# Substitutions in an antibody Fv against RimM

The starting design is an antibody Fv that sits across a set of strands and neighbouring loop and helix residues on its target, the 16S rRNA processing protein RimM. All structures and binding effects described here are inferred by computation, not measured.

Target sequence: MAIFDDLRALYDNGWDASFDYKGQVCGIFPNSVYDIVVVLGDNKFKVSSFDELISLQIKGKTLLEIMSEVEVQYG

Starting design: VH: QVQLVQSGAEVKKPGSSVKVSCKASGGSFSNSVYHWVRQAPGQGLEWIGRIIVIFGITNYNQKFKGRATITADKSTSTAYMELSSLRSEDTAVYYCARSSDSDYFYLAYWGQGTLVTVSS VL: QIQLTQSPSSLSASVGDRVTITCSASSSVAYIYWYQQKPGKAPKAWIYYTNKLESGVPSRFSGSGSGTDYTLTISSLQPEDFATYYCQQGSYGLLTFGGGTKVEIK

A model of the two together, with the target as the first chain:
């Protein structure tokens, strides 16, 4: 699916992502393949692998599900 | 239209600190990324670090880790870079730059530069 | 940390010449950005995403490359093109610049 492929590219190239979800500013900021910062409004998460990144859940939704509902800026 | 206006030139002694300001206008300060880049006389561009303002996330060139501190003040739309333990080789023009909205690694807008001279 | 090596460090050329500047990365990168700088002035954003011209950049400029090897080309050099050009990459929260290539009038 397109969001999964975009997230893989972000992870593999160390790009940033940003988006608005339900009025909250969100972003994904890789520092390394073992240290990825995810911000979902007031919540910050640190994950240490791609598998952890795609498994991250907020209020019962995965990051992939959230990102599929919004327009994401990568870079 | 985006404008970045930096503080004026400074003369500093070795061992002291300098804090350069970068006032932004013509865009959303909070939704932007600000980078600091320096250029020693006759030399190339050297990236110091960045701040992703809305999230308060900073990243630094390892060369400056421990000496450089990048901050932002949303209420005044001003980014800052402070460099401590100054040496003569820190003499340079210090630029702030704002990324494009669609690519945080592309330095789309630049300030005019601030000359910092470190001499005894 | 990825290092960028520009070549040549300087060159002399005449108006009308074709000029090619190279930027070699120490490991594969996704994109290269280019900046133009004239003496006493701040750098200007010039080329993004390897081959996209910034607004106002003349069409005689082009960028190309992939992996580790990138170029900036000026098809017919004009007097206003005499400047220093820097390549740059960003990844994993960090940016690096090449050493610069100074284009001088012959």
């Amino acid at each position: 699916m397109a969001i999964f492929d975009d997230l893989r590219a972000l992870y593999d190239n160390g790009w940033d992502a940003s988006f608005d979800y339900k009025g909250q500013v969100c972003g994904i900021f890789p520092n390394s393949v073992y240290d990825i910062v995810v911000v979902l409004g007031d919540n910050k998460f640190k994950v240490s692998s791609f598998d952890e990144l795609i498994s991250l859940q907020i209020k019962g939704k995965t990051l992939l599900e959230i990102m599929s509902e919004v327009e994401v800026q990568y870079g | 239209q985006v404008q970045l206006v930096q503080s004026g030139a400074e003369v500093k002694k070795p061992g002291s600190s300098v804090k350069v300001s970068c006032k932004a206008s013509g865009g959303s300060f909070s939704n932007s990324v600000y980078h600091w880049v320096r250029q020693a006389p006759g030399q190339g561009l050297e990236w110091i670090g960045r701040i992703i303002v809305i999230f308060g996330i900073t990243n630094y060139n390892q060369k400056f880790k421990g000496r450089a501190t990048i901050t932002a003040d949303k209420s005044t739309s001003t980014a800052y870079m402070e460099l401590s333990s100054l040496r003569s080789e820190d003499t340079a023009v210090y630029y702030c730059a704002r990324s494009s909205d669609s690519d945080y690694f592309y330095l789309a807008y630049w300030g005019q530069g601030t000359l910092v001279t470190v001499s005894s | 940390q990825i290092q960028l090596t520009q070549s040549p460090s300087s060159l002399s050329a005449s108006v009308g010449d074709r000029v090619t500047i190279t930027c070699s990365a120490s490991s594969s990168v996704a994109y290269i950005y280019w900046y133009q700088q004239k003496p006493g002035k701040a750098p200007k954003a010039w080329i993004y995403y390897t081959n996209k011209l910034e607004s106002g950049v003349p069409s005689r400029f082009s960028g190309s490359g992939s992996g580790t090897d990138y170029t900036l080309t000026i098809s017919s050099l004009q007097p206003e093109d005499f400047a220093t050009y820097y390549c740059q990459q960003g990844s994993y929260g960090l940016l690096t610049f090449g050493g610069g290539t100074k284009v001088e009038i012959k």

Numbering runs sequentially along each chain rather than by an antibody scheme. In CDR-H2, heavy-chain Ile52, Phe55 and Ile57 surround target Phe29, while heavy-chain Arg50 forms a salt bridge with target Asp16. In CDR-H3, heavy-chain Tyr104 meets both of those target residues. Light-chain Ala30 and Tyr31 rest against target Trp15, and light-chain Tyr92 lies between target stretches 11–14 and 30–33.

Each mutant is compared with the template, meaning the best design so far.

## Heavy-chain I54N

Is I54N harmful or helpful?

Result: Helpful, by prediction, and this mutant becomes the template. Asparagine keeps the contact that this CDR-H2 position has with target Val25, and neighbouring heavy-chain Phe55 now also reaches target Ser18. A polar side chain without isoleucine's branch near the backbone may let the loop settle more comfortably.

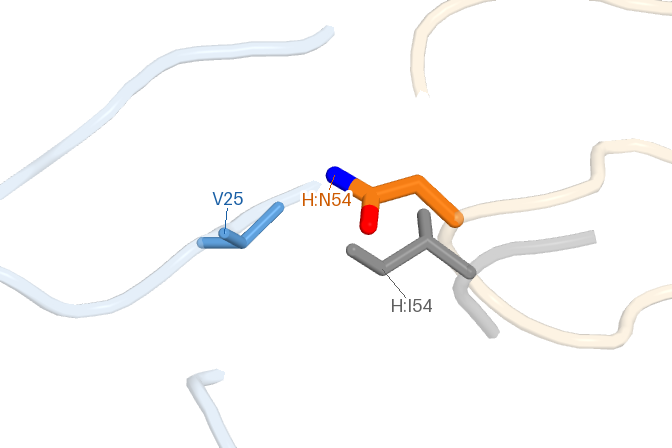
Heavy-chain I54N beside target Val25, with the old side chain in gray, the new one in orange and the target in blue. The close-ups each come from a single predicted structure, whose polar contacts are dashed; the discussion ignores those that don't recur across predictions.

## Light-chain Y92V

Which way does affinity move with Y92V?

Result: Predicted affinity falls steeply, so the template stays. This CDR-L3 tyrosine hydrogen-bonds to the backbone of target Tyr11 and Asp12, and nestles against target Asn13, Gly14 and Pro30 through Val33. The valine mutant cannot be placed reliably on the target, plausibly because valine has neither the ring nor the hydroxyl.

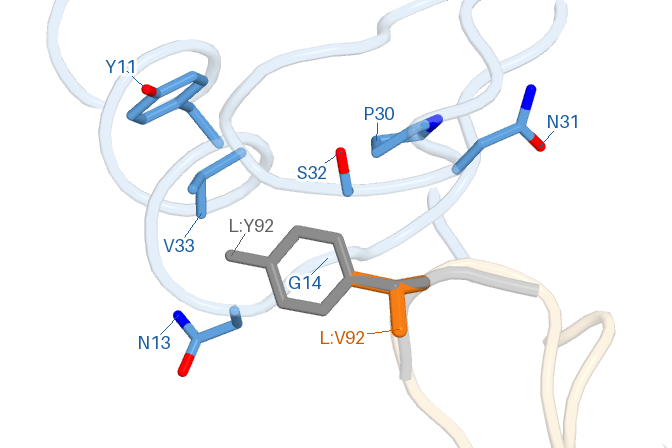
Light-chain Y92V among target Tyr11, Asn13, Gly14 and Pro30 through Val33.

## Heavy-chain D103T and F105G

How do D103T and F105G together alter the interaction?

Result: The modelled interaction is greatly diminished, and neither substitution is kept. In CDR-H3, position 103 only grazes target Tyr74 and Gly75 either way, but Gly105 gives up the phenylalanine's packing against target Trp15 and Gly75. Light-chain Tyr92 also loses its hydrogen bond to target Asp12, although light-chain Ser91 gains one to the backbone of target Asn13. The missing ring is a likely cause, but the two substitutions are not tested separately.

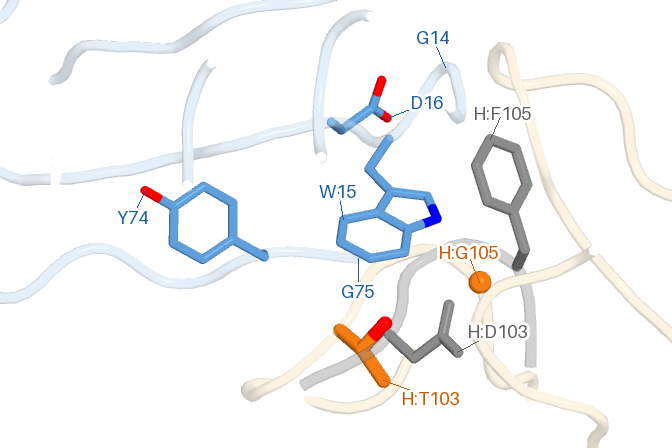
Heavy-chain D103T and F105G near target Trp15, Asp16, Tyr74 and Gly75.

## Heavy-chain D101L and light-chain S91R

Relative to the template, would this pair raise or lower binding?

Result: It is expected to lower binding sharply, and is dropped. In the template, heavy-chain Asp101 brushes target Gln73, and light-chain Ser91 brushes target Asn13 and Gly14. The mutant has no dependable modelled position, so contacts cannot show which substitution is responsible.

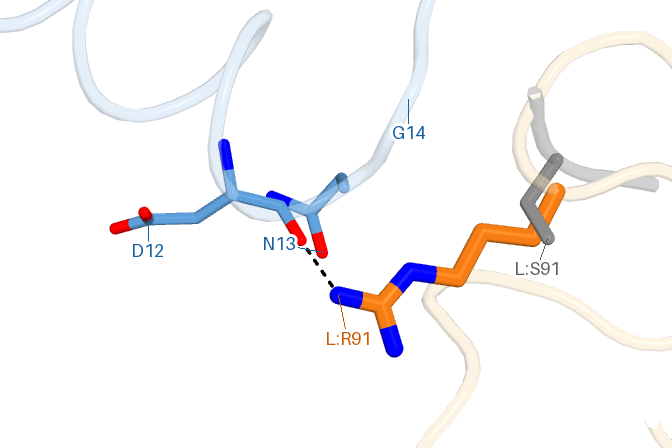
Light-chain S91R near target Asp12, Asn13 and Gly14.

## Light-chain S91Q

Is the S91Q mutant worse at binding than the template?

Result: Yes, it is predicted to be far worse, and serine stays. Where serine makes only glancing contact, glutamine presses against target Asn13 and hydrogen-bonds to its backbone. Heavy-chain Phe105 also gains contact with target Asp16. These additions do not explain the loss, though this mutant and the one carrying S91R both suggest that a long side chain fits poorly here.

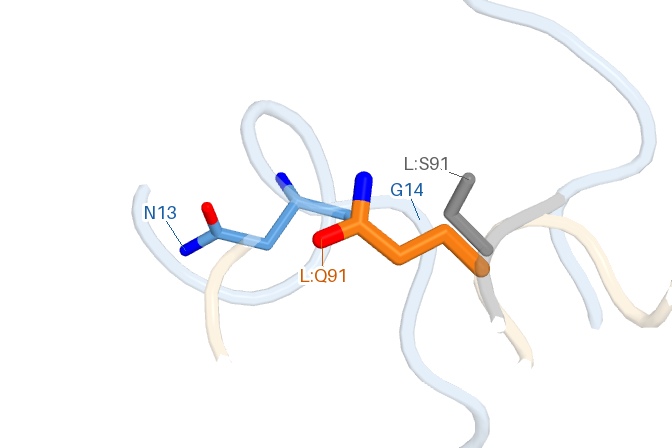
Light-chain S91Q beside target Asn13 and Gly14.

## Light-chain Y92E

Would Y92E make the binder better?

Result: Probably not; its computed binding is far worse, and the template is unchanged. No trustworthy arrangement of the complex emerges. Glutamate lacks the broad ring and, when charged, cannot donate a side-chain hydrogen bond, which may make it a poor partner for the backbone of target Tyr11 and Asp12.

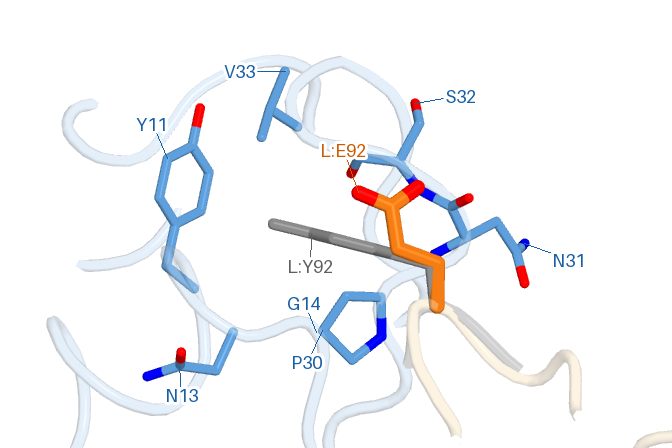
Light-chain Y92E, laid onto the earlier design's pose, among target Tyr11, Asn13, Gly14 and Pro30 through Val33.

## Heavy-chain G56D

Does G56D harm or help?

Result: It is predicted to help, and joins I54N in the template. Neither glycine nor aspartate at this CDR-H2 position touches the target consistently, so contacts do not explain the gain. Aspartate might restrain the loop that presents heavy-chain Phe55 and Ile57.

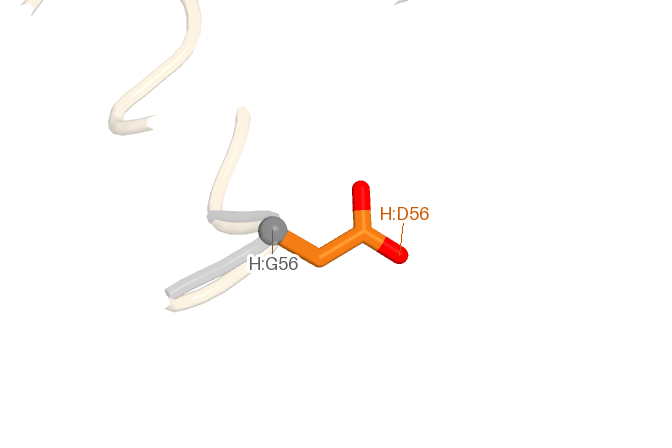
Heavy-chain G56D, with no target residue close enough to be drawn.

## Light-chain G93S

In which direction does G93S move affinity?

Result: Predicted affinity stays about where it is, and the template keeps glycine. In CDR-L3, Gly93 skims target Gly14 and Pro30, whereas serine hydrogen-bonds to target Asn31 and the backbone of target Pro30. The new bonds may only repay the cost of taking these polar groups out of water.

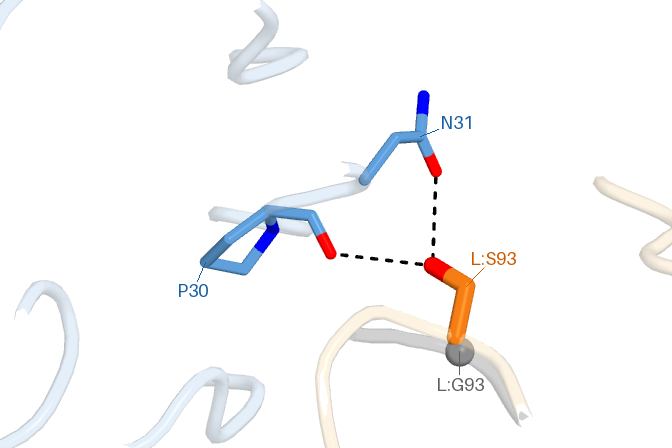
Light-chain G93S beside target Pro30 and Asn31.

## Heavy-chain S102F

How does S102F change the interaction?

Result: It leaves the modelled interaction essentially unaltered, and is not carried forward. This CDR-H3 serine lightly touches target Gln73, Tyr74 and Gly75, and phenylalanine merely brushes the last two. Heavy-chain Asn54 sits more firmly against target Val25, but the new ring seems to find nowhere to bury itself.

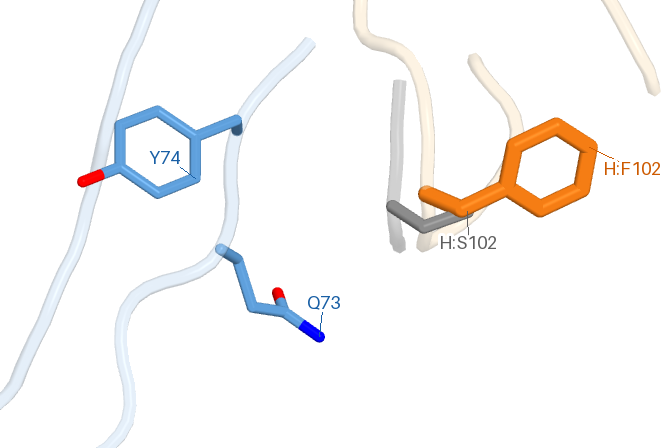
Heavy-chain S102F near target Gln73 and Tyr74.

## Heavy-chain I57R and light-chain Y92F

Would these substitutions raise or lower binding relative to the template?

Result: Lower it, according to the prediction, so neither is kept. Heavy-chain Arg57 preserves isoleucine's contact with target Phe29 and adds a hydrogen bond to target Asn31. Light-chain Phe92 retains the ring packing but loses the hydrogen bonds to target Tyr11 and Asp12. The missing hydroxyl may therefore matter, though the arginine could also contribute.

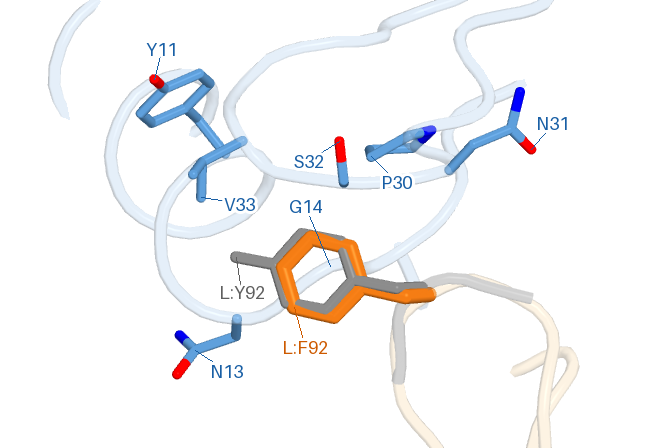
Light-chain Y92F among target Tyr11, Asn13, Gly14 and Pro30 through Val33.

## Heavy-chain I57L and light-chain Y92S

Does this mutant bind less well than the template?

Result: Yes, far less well by prediction, and it is set aside. Heavy-chain Leu57 still lies against target Phe29, and heavy-chain Asn54 gains packing against target Val25. Light-chain Ser92 keeps only the backbone-to-backbone hydrogen bond with target Gly14 and contact with target Asn31. Losing the tyrosine is the likelier cause, although leucine's share is unknown.

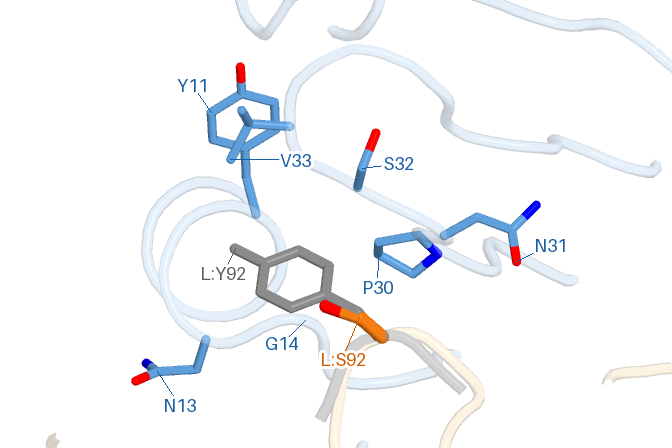
Light-chain Y92S among target Tyr11, Asn13, Gly14 and Pro30 through Val33.

## Light-chain Y31F

Would Y31F improve the binder?

Result: Probably not; computed binding looks unchanged, and tyrosine stays. Either ring at this CDR-L1 position leans on target Trp15, suggesting that this contact does not need the hydroxyl.

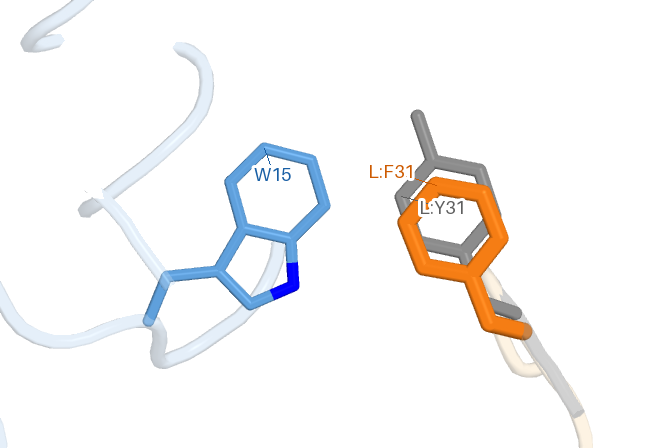
Light-chain Y31F beside target Trp15.

## Heavy-chain N54W and I57F

Are N54W and I57F together harmful or helpful?

Result: Harmful, in the model, and both are dropped. Heavy-chain Trp54 rests against target Val25, which the template's asparagine only grazes. Heavy-chain Phe57 keeps contact with target Phe29 and extends to target Val37. The added packing does not explain the decline; two large rings may crowd CDR-H2, but neither can be singled out.

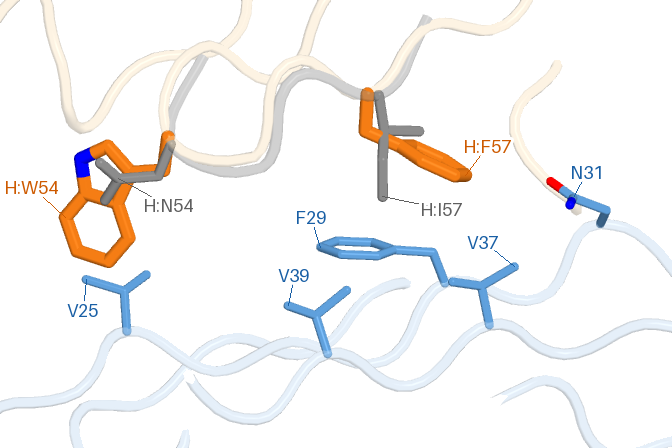
Heavy-chain N54W and I57F near target Val25, Phe29, Asn31, Val37 and Val39.

## Heavy-chain A108D and light-chain L95V

Which way does affinity move with this pair?

Result: Predicted affinity moves upward, and both substitutions enter the template. Neither position, in CDR-H3 and CDR-L3 respectively, has lasting target contact before or after. Elsewhere, heavy-chain Tyr104 gains packing against target Phe29, and heavy-chain Phe105 against target Asp16. The pair may act indirectly by adjusting how CDR-H3 sits, and the credit cannot be divided.

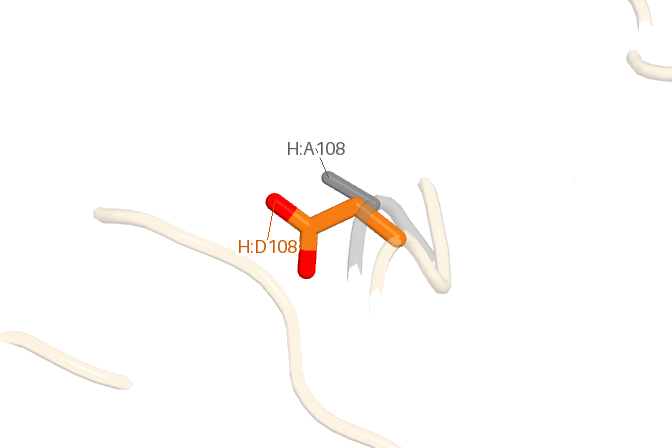
Heavy-chain A108D, with no target residue near enough to be drawn.

## Light-chain Y92N

How does Y92N alter the interaction?

Result: The predicted interaction is much diminished, so the template stands. Asparagine holds the backbone hydrogen bond with target Gly14 and touches target Asn31, but loses the tyrosine's other contacts. Although it can form hydrogen bonds, it appears too short to reach target Tyr11 and Asp12.

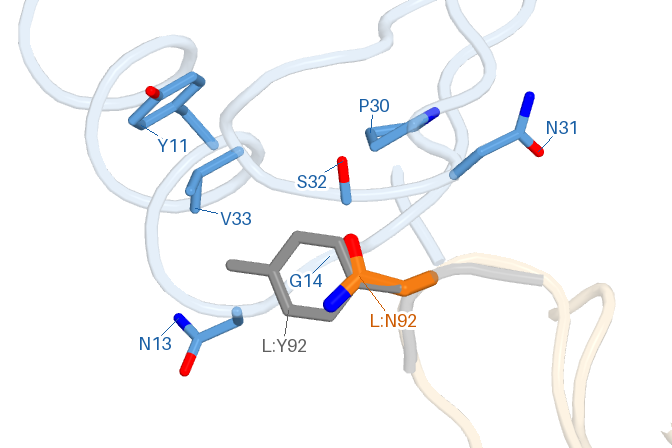
Light-chain Y92N among target Tyr11, Asn13, Gly14 and Pro30 through Val33.

## The final design: heavy-chain I54N, G56D and A108D with light-chain L95V

The best design in the series carries these four substitutions. It is predicted to bind far better than the starting design, and its interface is modelled with confidence.

Final design: VH: QVQLVQSGAEVKKPGSSVKVSCKASGGSFSNSVYHWVRQAPGQGLEWIGRIIVNFDITNYNQKFKGRATITADKSTSTAYMELSSLRSEDTAVYYCARSSDSDYFYLDYWGQGTLVTVSS VL: QIQLTQSPSSLSASVGDRVTITCSASSSVAYIYWYQQKPGKAPKAWIYYTNKLESGVPSRFSGSGSGTDYTLTISSLQPEDFATYYCQQGSYGLVTFGGGTKVEIK

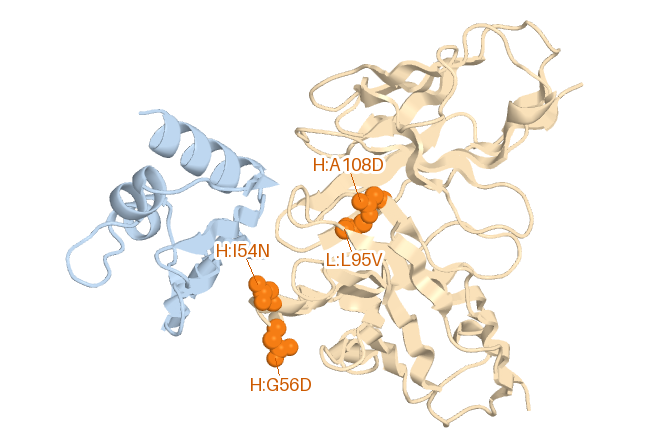
The whole final complex, with the target in pale blue, the binder in pale orange and the side chains that differ from the start as orange spheres.

## What this target wants from a binder

The predictions most clearly favor tyrosine at light-chain position 92, where the ring fits between two target stretches and the hydroxyl reaches the target backbone. Every mutant that replaces it fares worse. Light-chain position 31, against target Trp15, accepts either tyrosine or phenylalanine.

The favored interface also keeps hydrophobic heavy-chain Ile52, Phe55 and Ile57 around target Phe29, and aromatic heavy-chain Tyr104 and Phe105 against target Asp16. Positively charged heavy-chain Arg50 pairs with that aspartate, and polar heavy-chain Asn59 hydrogen-bonds to target Asn31. Most of these positions are never varied, so their roles rest on modelled contacts.

Around this core, the predictions favor heavy-chain Asn54 and Asp56, and heavy-chain Asp108 together with light-chain Val95. They disfavor a long side chain at light-chain position 91, large rings at both heavy-chain positions 54 and 57, and heavy-chain D103T combined with F105G. Extra contacts at the edge of the site do not by themselves improve predicted binding; the favored substitutions preserve the core and appear to support the loops that present it.